The starting design is an antibody Fv set against the PDZ domain of mouse GIPC2, with both of its chains resting on a surface made mostly of loops. Every structure and outcome here is a computational prediction, untested at the bench.

Target: EVNVYKSEDSLGLTITDNGVGYAFIKRIKDGSTIDSVKTICVGDHIECINGENIVGWRHFEVAKKLKELKKEELFTLQLIE

Starting Fv: VH: QVQLQQSGPRLVRPSQTLSLTCAISGDSISSSYNMWSWIRQSPSRGLEWLGRTYSRSSGGNDYAVSVKSRITVNPDTSRNQFTLQLNSVTPEDTALYYCARLIPRIGGFDIWGQGTLVTVSS VL: QSALTQPASVSGSPGQSITISCTGTSSDIGGYNAVSWYQQHPDKAPKVLLYEVSKRASGVSSRFSGSKSGNTASLTISGLQAEDQADYHCSSTLNSYTFVFGGGTKLTVL

Computed backbone of the complex, before any changes:
Amino acid sequence: EVNVYKSEDSLGLTITDNGVGYAFIKRIKDGSTIDSVKTICVGDHIECINGENIVGWRHFEVAKKLKELKKEELFTLQLIE
Amino acid sequence: QVQLQQSGPRLVRPSQTLSLTCAISGDSISSSYNMWSWIRQSPSRGLEWLGRTYSRSSGGNDYAVSVKSRITVNPDTSRNQFTLQLNSVTPEDTALYYCARLIPRIGGFDIWGQGTLVTVSS
Amino acid sequence: QSALTQPASVSGSPGQSITISCTGTSSDIGGYNAVSWYQQHPDKAPKVLLYEVSKRASGVSSRFSGSKSGNTASLTISGLQAEDQADYHCSSTLNSYTFVFGGGTKLTVL
């Protein structure tokens, strides 16, 4: 589990999935909010966002949930890998 | 220890709705992240994935393009089961129907029901 | 829409190795590492052998192995035994949200 402060509107994450609703990080933009969090890596799977289980979600739904997180607040990610 | 037990009619007339039920033991549809699917098998088409549902997420159902306009798969969390409804059937829908558990983390069907042979005939 | 292509039949003698191919497209096998293989004996439900291209399900002999290259996945059975005589099916995700199966391969052990 990782805490992230959303200092900007964009986190710098590109999300995809394995074809059956197991979302993972495809790319992290250099210098982005997520890039500054050392424990987050390309290839990590996302299972929960703010305690909500997102396993089975389409990757665009996951991306939308991340985009809708409030700026200047902490949020949590549960990652696997 | 996880088992899927199927039930439903074996003969359906053309234009009617095919309805099947799959009861789950050893896993919980309401608390599991797993997805629940229907797959059918015929000599001419082999195995054919039809669709899936899950009970815990707003992610919705996915259906095969070939049946998308006629199919519904629903969870029933109170009875720990899920159902298949296939509307407006024709003899081409005659097949051996299976339910199966889809494990999202590995992308595969690890537990299958016993199969129900459904004949669509006038 | 597209089915995966498998040979209709394959045969081998006890002790030999055989390989069953499963060919798709960039929308399924080529695009994802979600290839599974299933063994089906007569009048039985399919039983999963492999997940994620090459990972064996619990209790599956190390004689079963899997791989893929480009749009083609392969199942290899080494040390062929009489009880391996069955139908074998491959599957893959298709376009991120659906699944497709191969047409199946009948393995005969002579």

Numbering runs sequentially along each chain rather than by an antibody scheme. Heavy-chain Y33, M35 and P104 cover the target's N53–G56 stretch, while light-chain Y32, T93 and F99 gather around its N18–V20 loop. Salt bridges join heavy-chain R105 to target E47 and heavy-chain D62 to target R58. Each round builds on the current lead, initially this design.

Round 1 combines heavy-chain S58R, P104N and R105L. S58 grazes target W57 and E61, P104 lies against target V55 with a backbone hydrogen bond to N18, and R105 meets target Y22 and E47. Predicted binding is reduced, and the changes are dropped. No reliable pose emerges; losing the salt bridge may contribute, but the three effects cannot be separated.

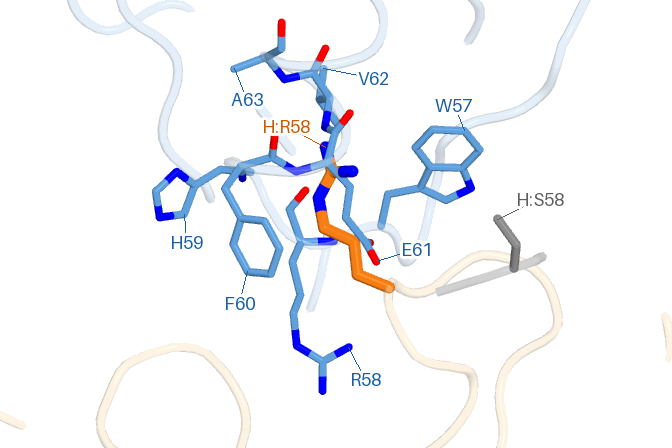
Heavy-chain S58R overlaid on the earlier pose near target W57 and E61, with the old side chain gray, the new one orange and target residues blue. Only one of the repeated predictions is pictured each time, with dashes for its possible hydrogen bonds; the text goes by what most predictions agree on, which may be fewer bonds.

Round 2 tries light-chain S96D, at a CDR-L3 serine that hydrogen-bonds to target D17. The change is predicted to impair binding. Its pose is uncertain, but it probably trades a hydrogen-bond donor for repulsion between two carboxylates.

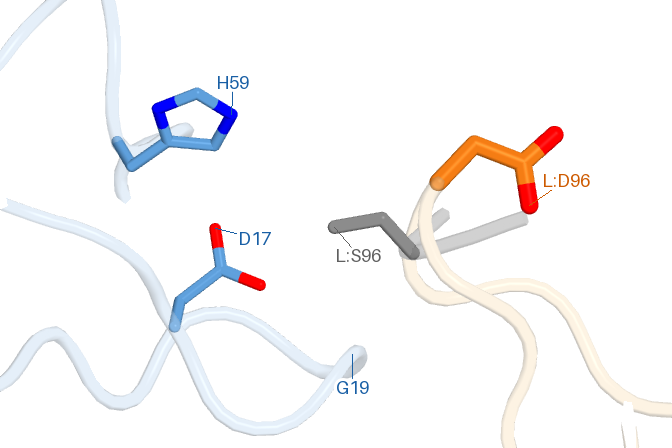
Light-chain S96D overlaid on the earlier pose, with target D17, G19 and H59.

Round 3 makes heavy-chain Y33H and R52A with light-chain Y97K. On the target, Y33 contacts N53 and V55, R52 brushes V20, and Y97 leans on R58. The set is predicted to be deleterious. With no dependable pose, I can only suspect the loss of two tyrosine rings, or a lysine placed beside positively charged R58.

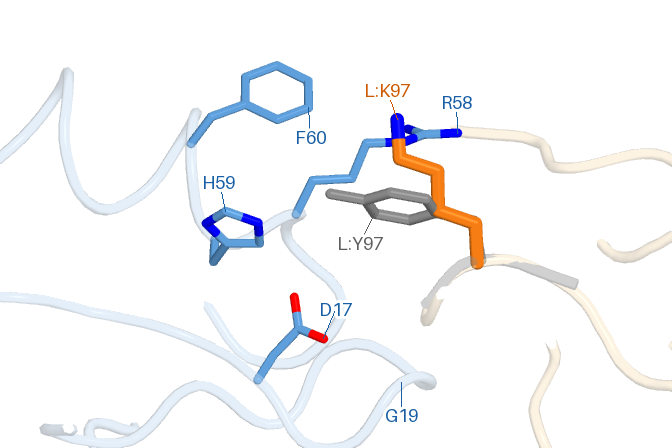
Light-chain Y97K overlaid on the earlier pose, with target D17, G19 and R58.

Round 4 tests heavy-chain S32N, at a CDR-H1 position without a consistent target contact. It is predicted to be neutral and is not kept. The asparagine meets target N53 and makes a backbone hydrogen bond with it, and heavy-chain R56 gains a salt bridge to target E61. Such polar contacts may only repay the cost of displacing water.

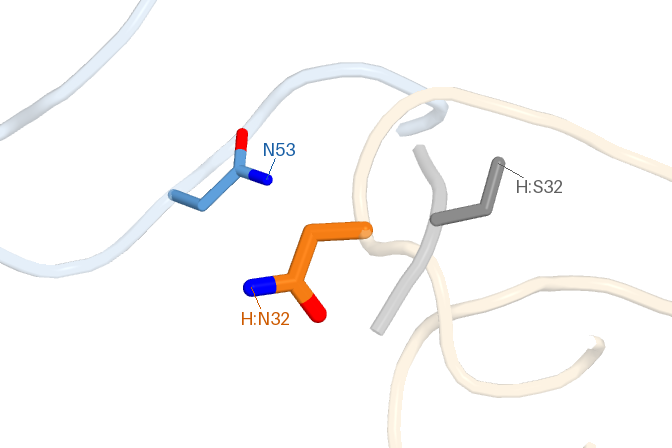
Heavy-chain S32N beside target N53.

Round 5 brings heavy-chain P104D to the CDR-H3 proline lying against target V55. Predicted binding is reduced. The variant cannot be placed reliably, though burying a charge against valine would plausibly be costly.

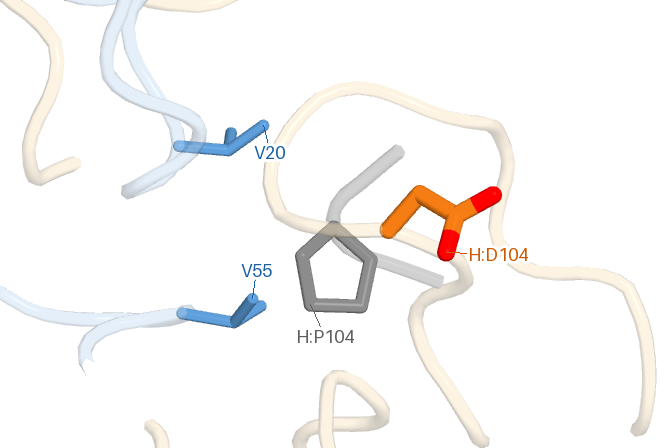
Heavy-chain P104D overlaid on the earlier pose, with target V20 and V55.

Round 6 joins heavy-chain M35Q and N61D with light-chain T93R. M35 touches target G56, N61 has no regular partner, and T93 sits on target G19 and V20. Together they are predicted to impair binding, and the pose is unresolved. Arginine may crowd the target loop, but its effect is not isolated.

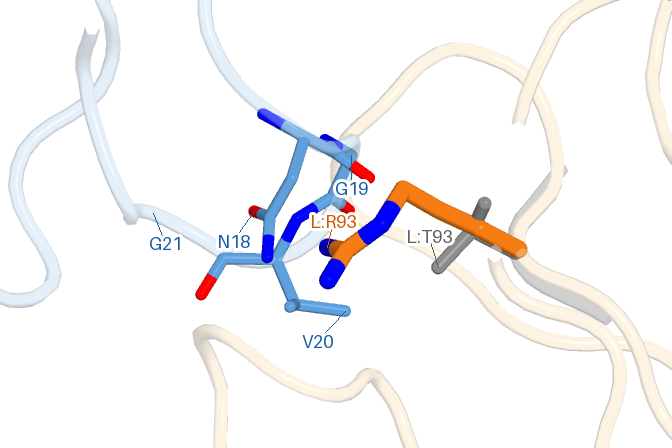
Light-chain T93R overlaid on the earlier pose, with target N18 through G21.

Round 7, heavy-chain Y33F, removes the hydroxyl from the CDR-H1 ring covering target N53 and V55. Predicted binding is unchanged, so the starting design stays the current lead. Phenylalanine keeps those contacts and also reaches target E47 and C48, suggesting that the ring does most of the work in this setting.

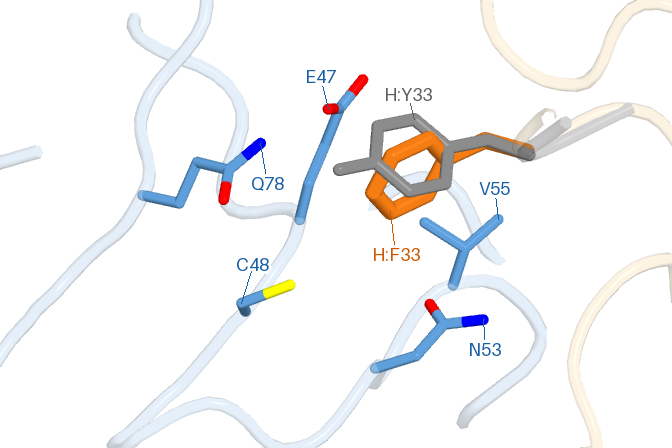
Heavy-chain Y33F, with the old binder overlaid on the new pose, near target E47, C48, N53 and V55.

Round 8 tries heavy-chain P104V, again at the proline contacting target V55 and N18. This is predicted to improve binding greatly, and it becomes the current lead. Valine keeps the same contacts, but its surroundings shift. Heavy-chain Y33 hydrogen-bonds to target N53, and heavy-chain Y54 bonds to the target V55 backbone and rests on G56. Heavy-chain M35 leaves target G56, and light-chain T93 leaves target V20. My inference is that valine preserves the nonpolar contact while lifting proline's backbone constraint, letting the interface resettle.

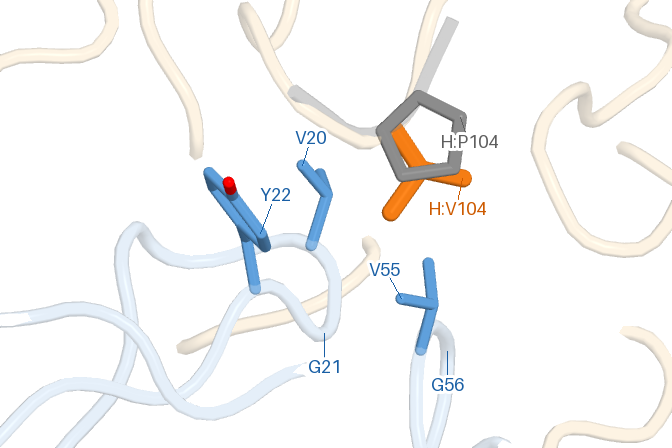
Heavy-chain P104V among target V20, G21, Y22, V55 and G56.

Round 9 alters CDR-H3 with heavy-chain L102Q, V104P and G107F. On the target, L102 presses against V20, V104 meets V55 and N18, and G107 skims N18 and V20. Predicted binding is sharply reduced, with no trustworthy pose. Restoring proline probably surrenders the previous gain, and a polar or bulky side chain near V20 could add to the loss.

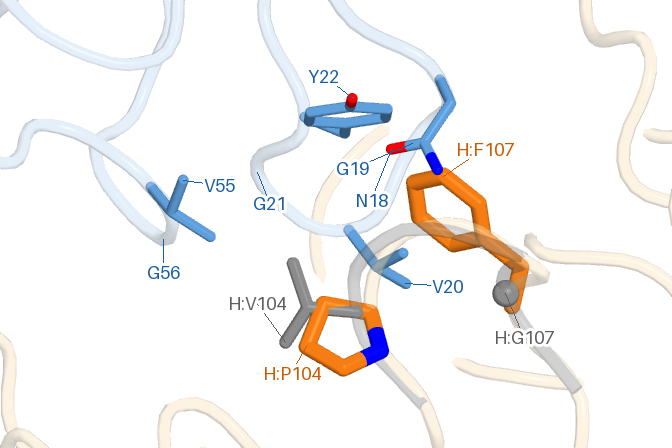
Heavy-chain V104P and G107F overlaid on the earlier pose, with target N18, V20, Y22 and V55.

Round 10 makes light-chain T93V, where the CDR-L3 threonine rests on target G19. The change is predicted to be beneficial and is carried forward. Valine keeps that contact, although light-chain Y32 loses touch with target N18. Swapping a hydroxyl for a methyl preserves the shape and may avoid burying an unpaired polar group.

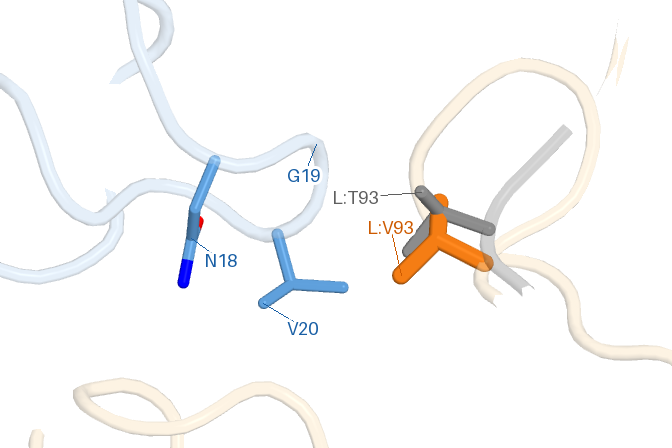
Light-chain T93V beside target N18, G19 and V20.

Round 11 tests heavy-chain M35Q alone, with the CDR-H1 methionine now against target V20. It is predicted to impair binding and is set aside. Glutamine hydrogen-bonds to the V20 backbone, and light-chain Y97 trades a bond to the target G56 backbone for one to D17. Meanwhile heavy-chain R56 loses its bonds to the backbone of target N53 and V55, so the losses may outweigh the gains.

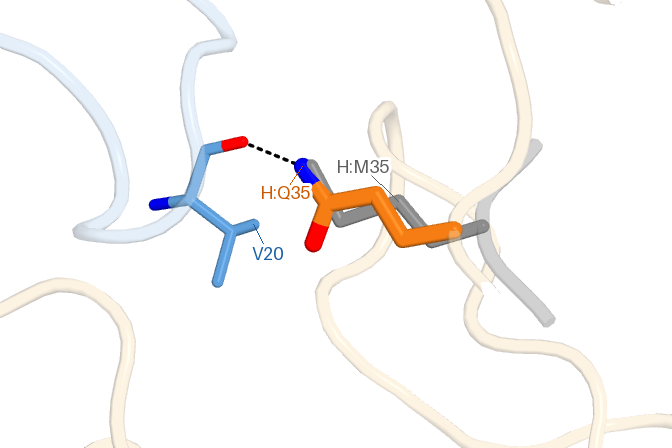
Heavy-chain M35Q beside target V20.

Round 12, heavy-chain S58N, replaces a CDR-H2 serine that now hydrogen-bonds to target E61. Predicted binding is unchanged, and serine stays. Asparagine finds no lasting partner, which suggests that this bond contributes little.

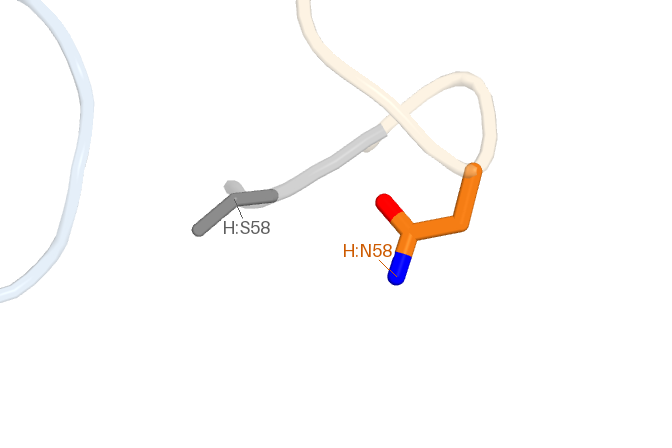
Heavy-chain S58N, with the old binder overlaid on the new pose and no target residue close enough to draw.

Round 13 combines heavy-chain S32N and M35Q with light-chain L94T. In the current lead, S32 hydrogen-bonds to target N53, M35 lies on target V20, and L94 makes no persistent contact. Predicted binding is improved, and all three are kept. Q35 again bonds to the V20 backbone, N32 only brushes target N53, V55 and G56, and T94 has no steady partner. Heavy-chain V104 now reaches target V20, light-chain Y32 regains target N18, and light-chain Y97 bonds to target D17 while losing a backbone bond with G19. Heavy-chain Y54 releases target V55 and G56.

Alone, M35Q is predicted to be deleterious, and S32N neutral on the starting design. The changes may depend on one another, or L94T may act indirectly through loop shape; the contacts do not settle it.

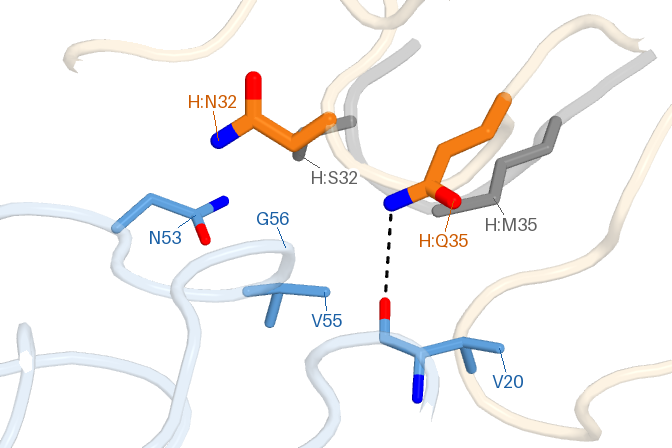
Heavy-chain S32N and M35Q with target V20, N53, V55 and G56.

Round 14 tries light-chain Y97W. This CDR-L3 tyrosine hydrogen-bonds to target D17 and spreads across D17, G19, V20 and R58. The change is predicted to be deleterious. Tryptophan retains only G19 and R58, probably because it lacks the hydroxyl and its larger ring sits differently.

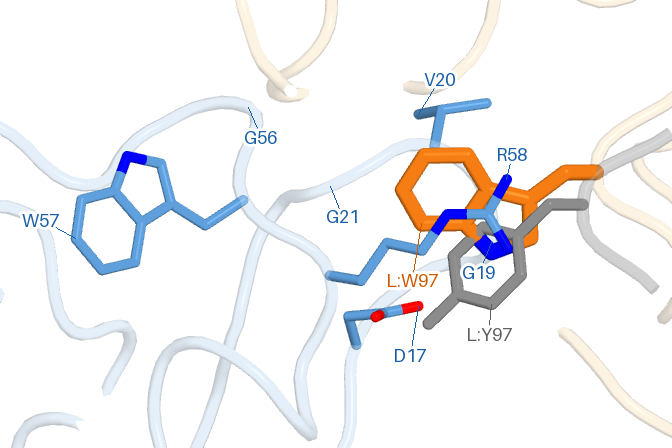
Light-chain Y97W with target D17, G19, V20 and R58.

Round 15 makes heavy-chain I106L, at a CDR-H3 residue that just reaches target N18. It is predicted to be neutral and is not adopted. Leucine's contact is equally slight, so the different branching probably matters little.

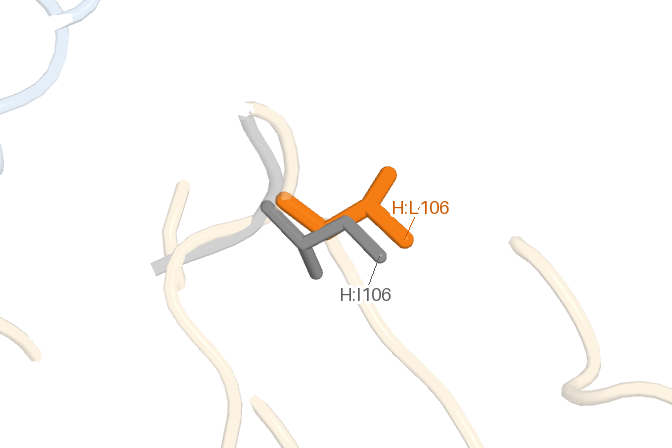
Heavy-chain I106L, with no target residue near enough to draw.

Round 16, heavy-chain L102F, enlarges the CDR-H3 side chain lying against target V20. It is predicted to impair binding severely. Phenylalanine still touches V20, but heavy-chain V104 no longer does, and light-chain Y97 stops packing against target D17. The rigid ring likely pushes a closely fitted cluster apart.

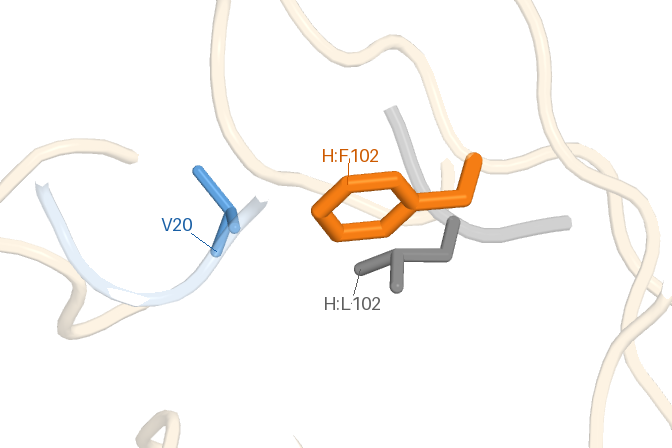
Heavy-chain L102F beside target V20.

The best design is the one from round 13, carrying heavy-chain S32N, M35Q and P104V and light-chain T93V and L94T. Its predicted binding is greatly improved over the start, although the modelled interface is only moderately certain.

Final Fv: VH: QVQLQQSGPRLVRPSQTLSLTCAISGDSISSNYNQWSWIRQSPSRGLEWLGRTYSRSSGGNDYAVSVKSRITVNPDTSRNQFTLQLNSVTPEDTALYYCARLIVRIGGFDIWGQGTLVTVSS VL: QSALTQPASVSGSPGQSITISCTGTSSDIGGYNAVSWYQQHPDKAPKVLLYEVSKRASGVSSRFSGSKSGNTASLTISGLQAEDQADYHCSSVTNSYTFVFGGGTKLTVL

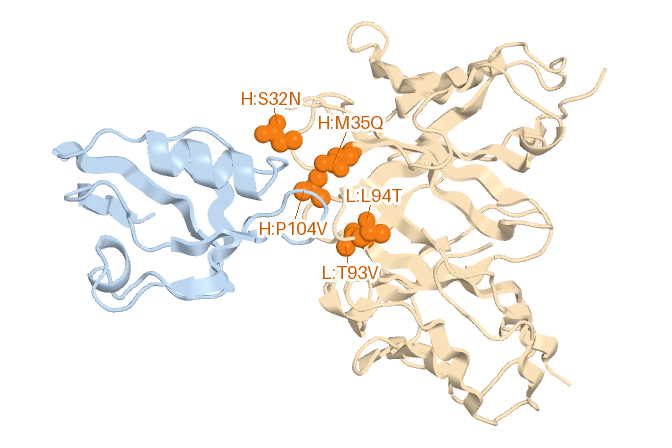
The final complex, with the target pale blue, the binder pale orange and side chains that differ from the start as orange spheres.

For this target, the predictions favor closely fitted nonpolar side chains around its G19, V20 and V55. That means valine at heavy-chain 104 above all, valine at light-chain 93 and leucine at heavy-chain 102, alongside light-chain Y32 and F99, which are never varied. They favor tyrosine at light-chain 97, spanning target D17 and R58, and accept an aromatic ring at heavy-chain 33 over target N53 and V55. Glutamine at heavy-chain 35, bonded to the target V20 backbone, is favored only with its round 13 companions. The salt bridges from heavy-chain R105 to target E47 and heavy-chain D62 to target R58 remain in the final model, though neither is tested alone.

The predictions disfavor proline or aspartate at heavy-chain 104, an acid at light-chain 96 beside target D17, and extra bulk at heavy-chain 102 or light-chain 97. A new hydrogen bond is no guarantee of better predicted binding, so weigh each change by what happens to its neighbors too.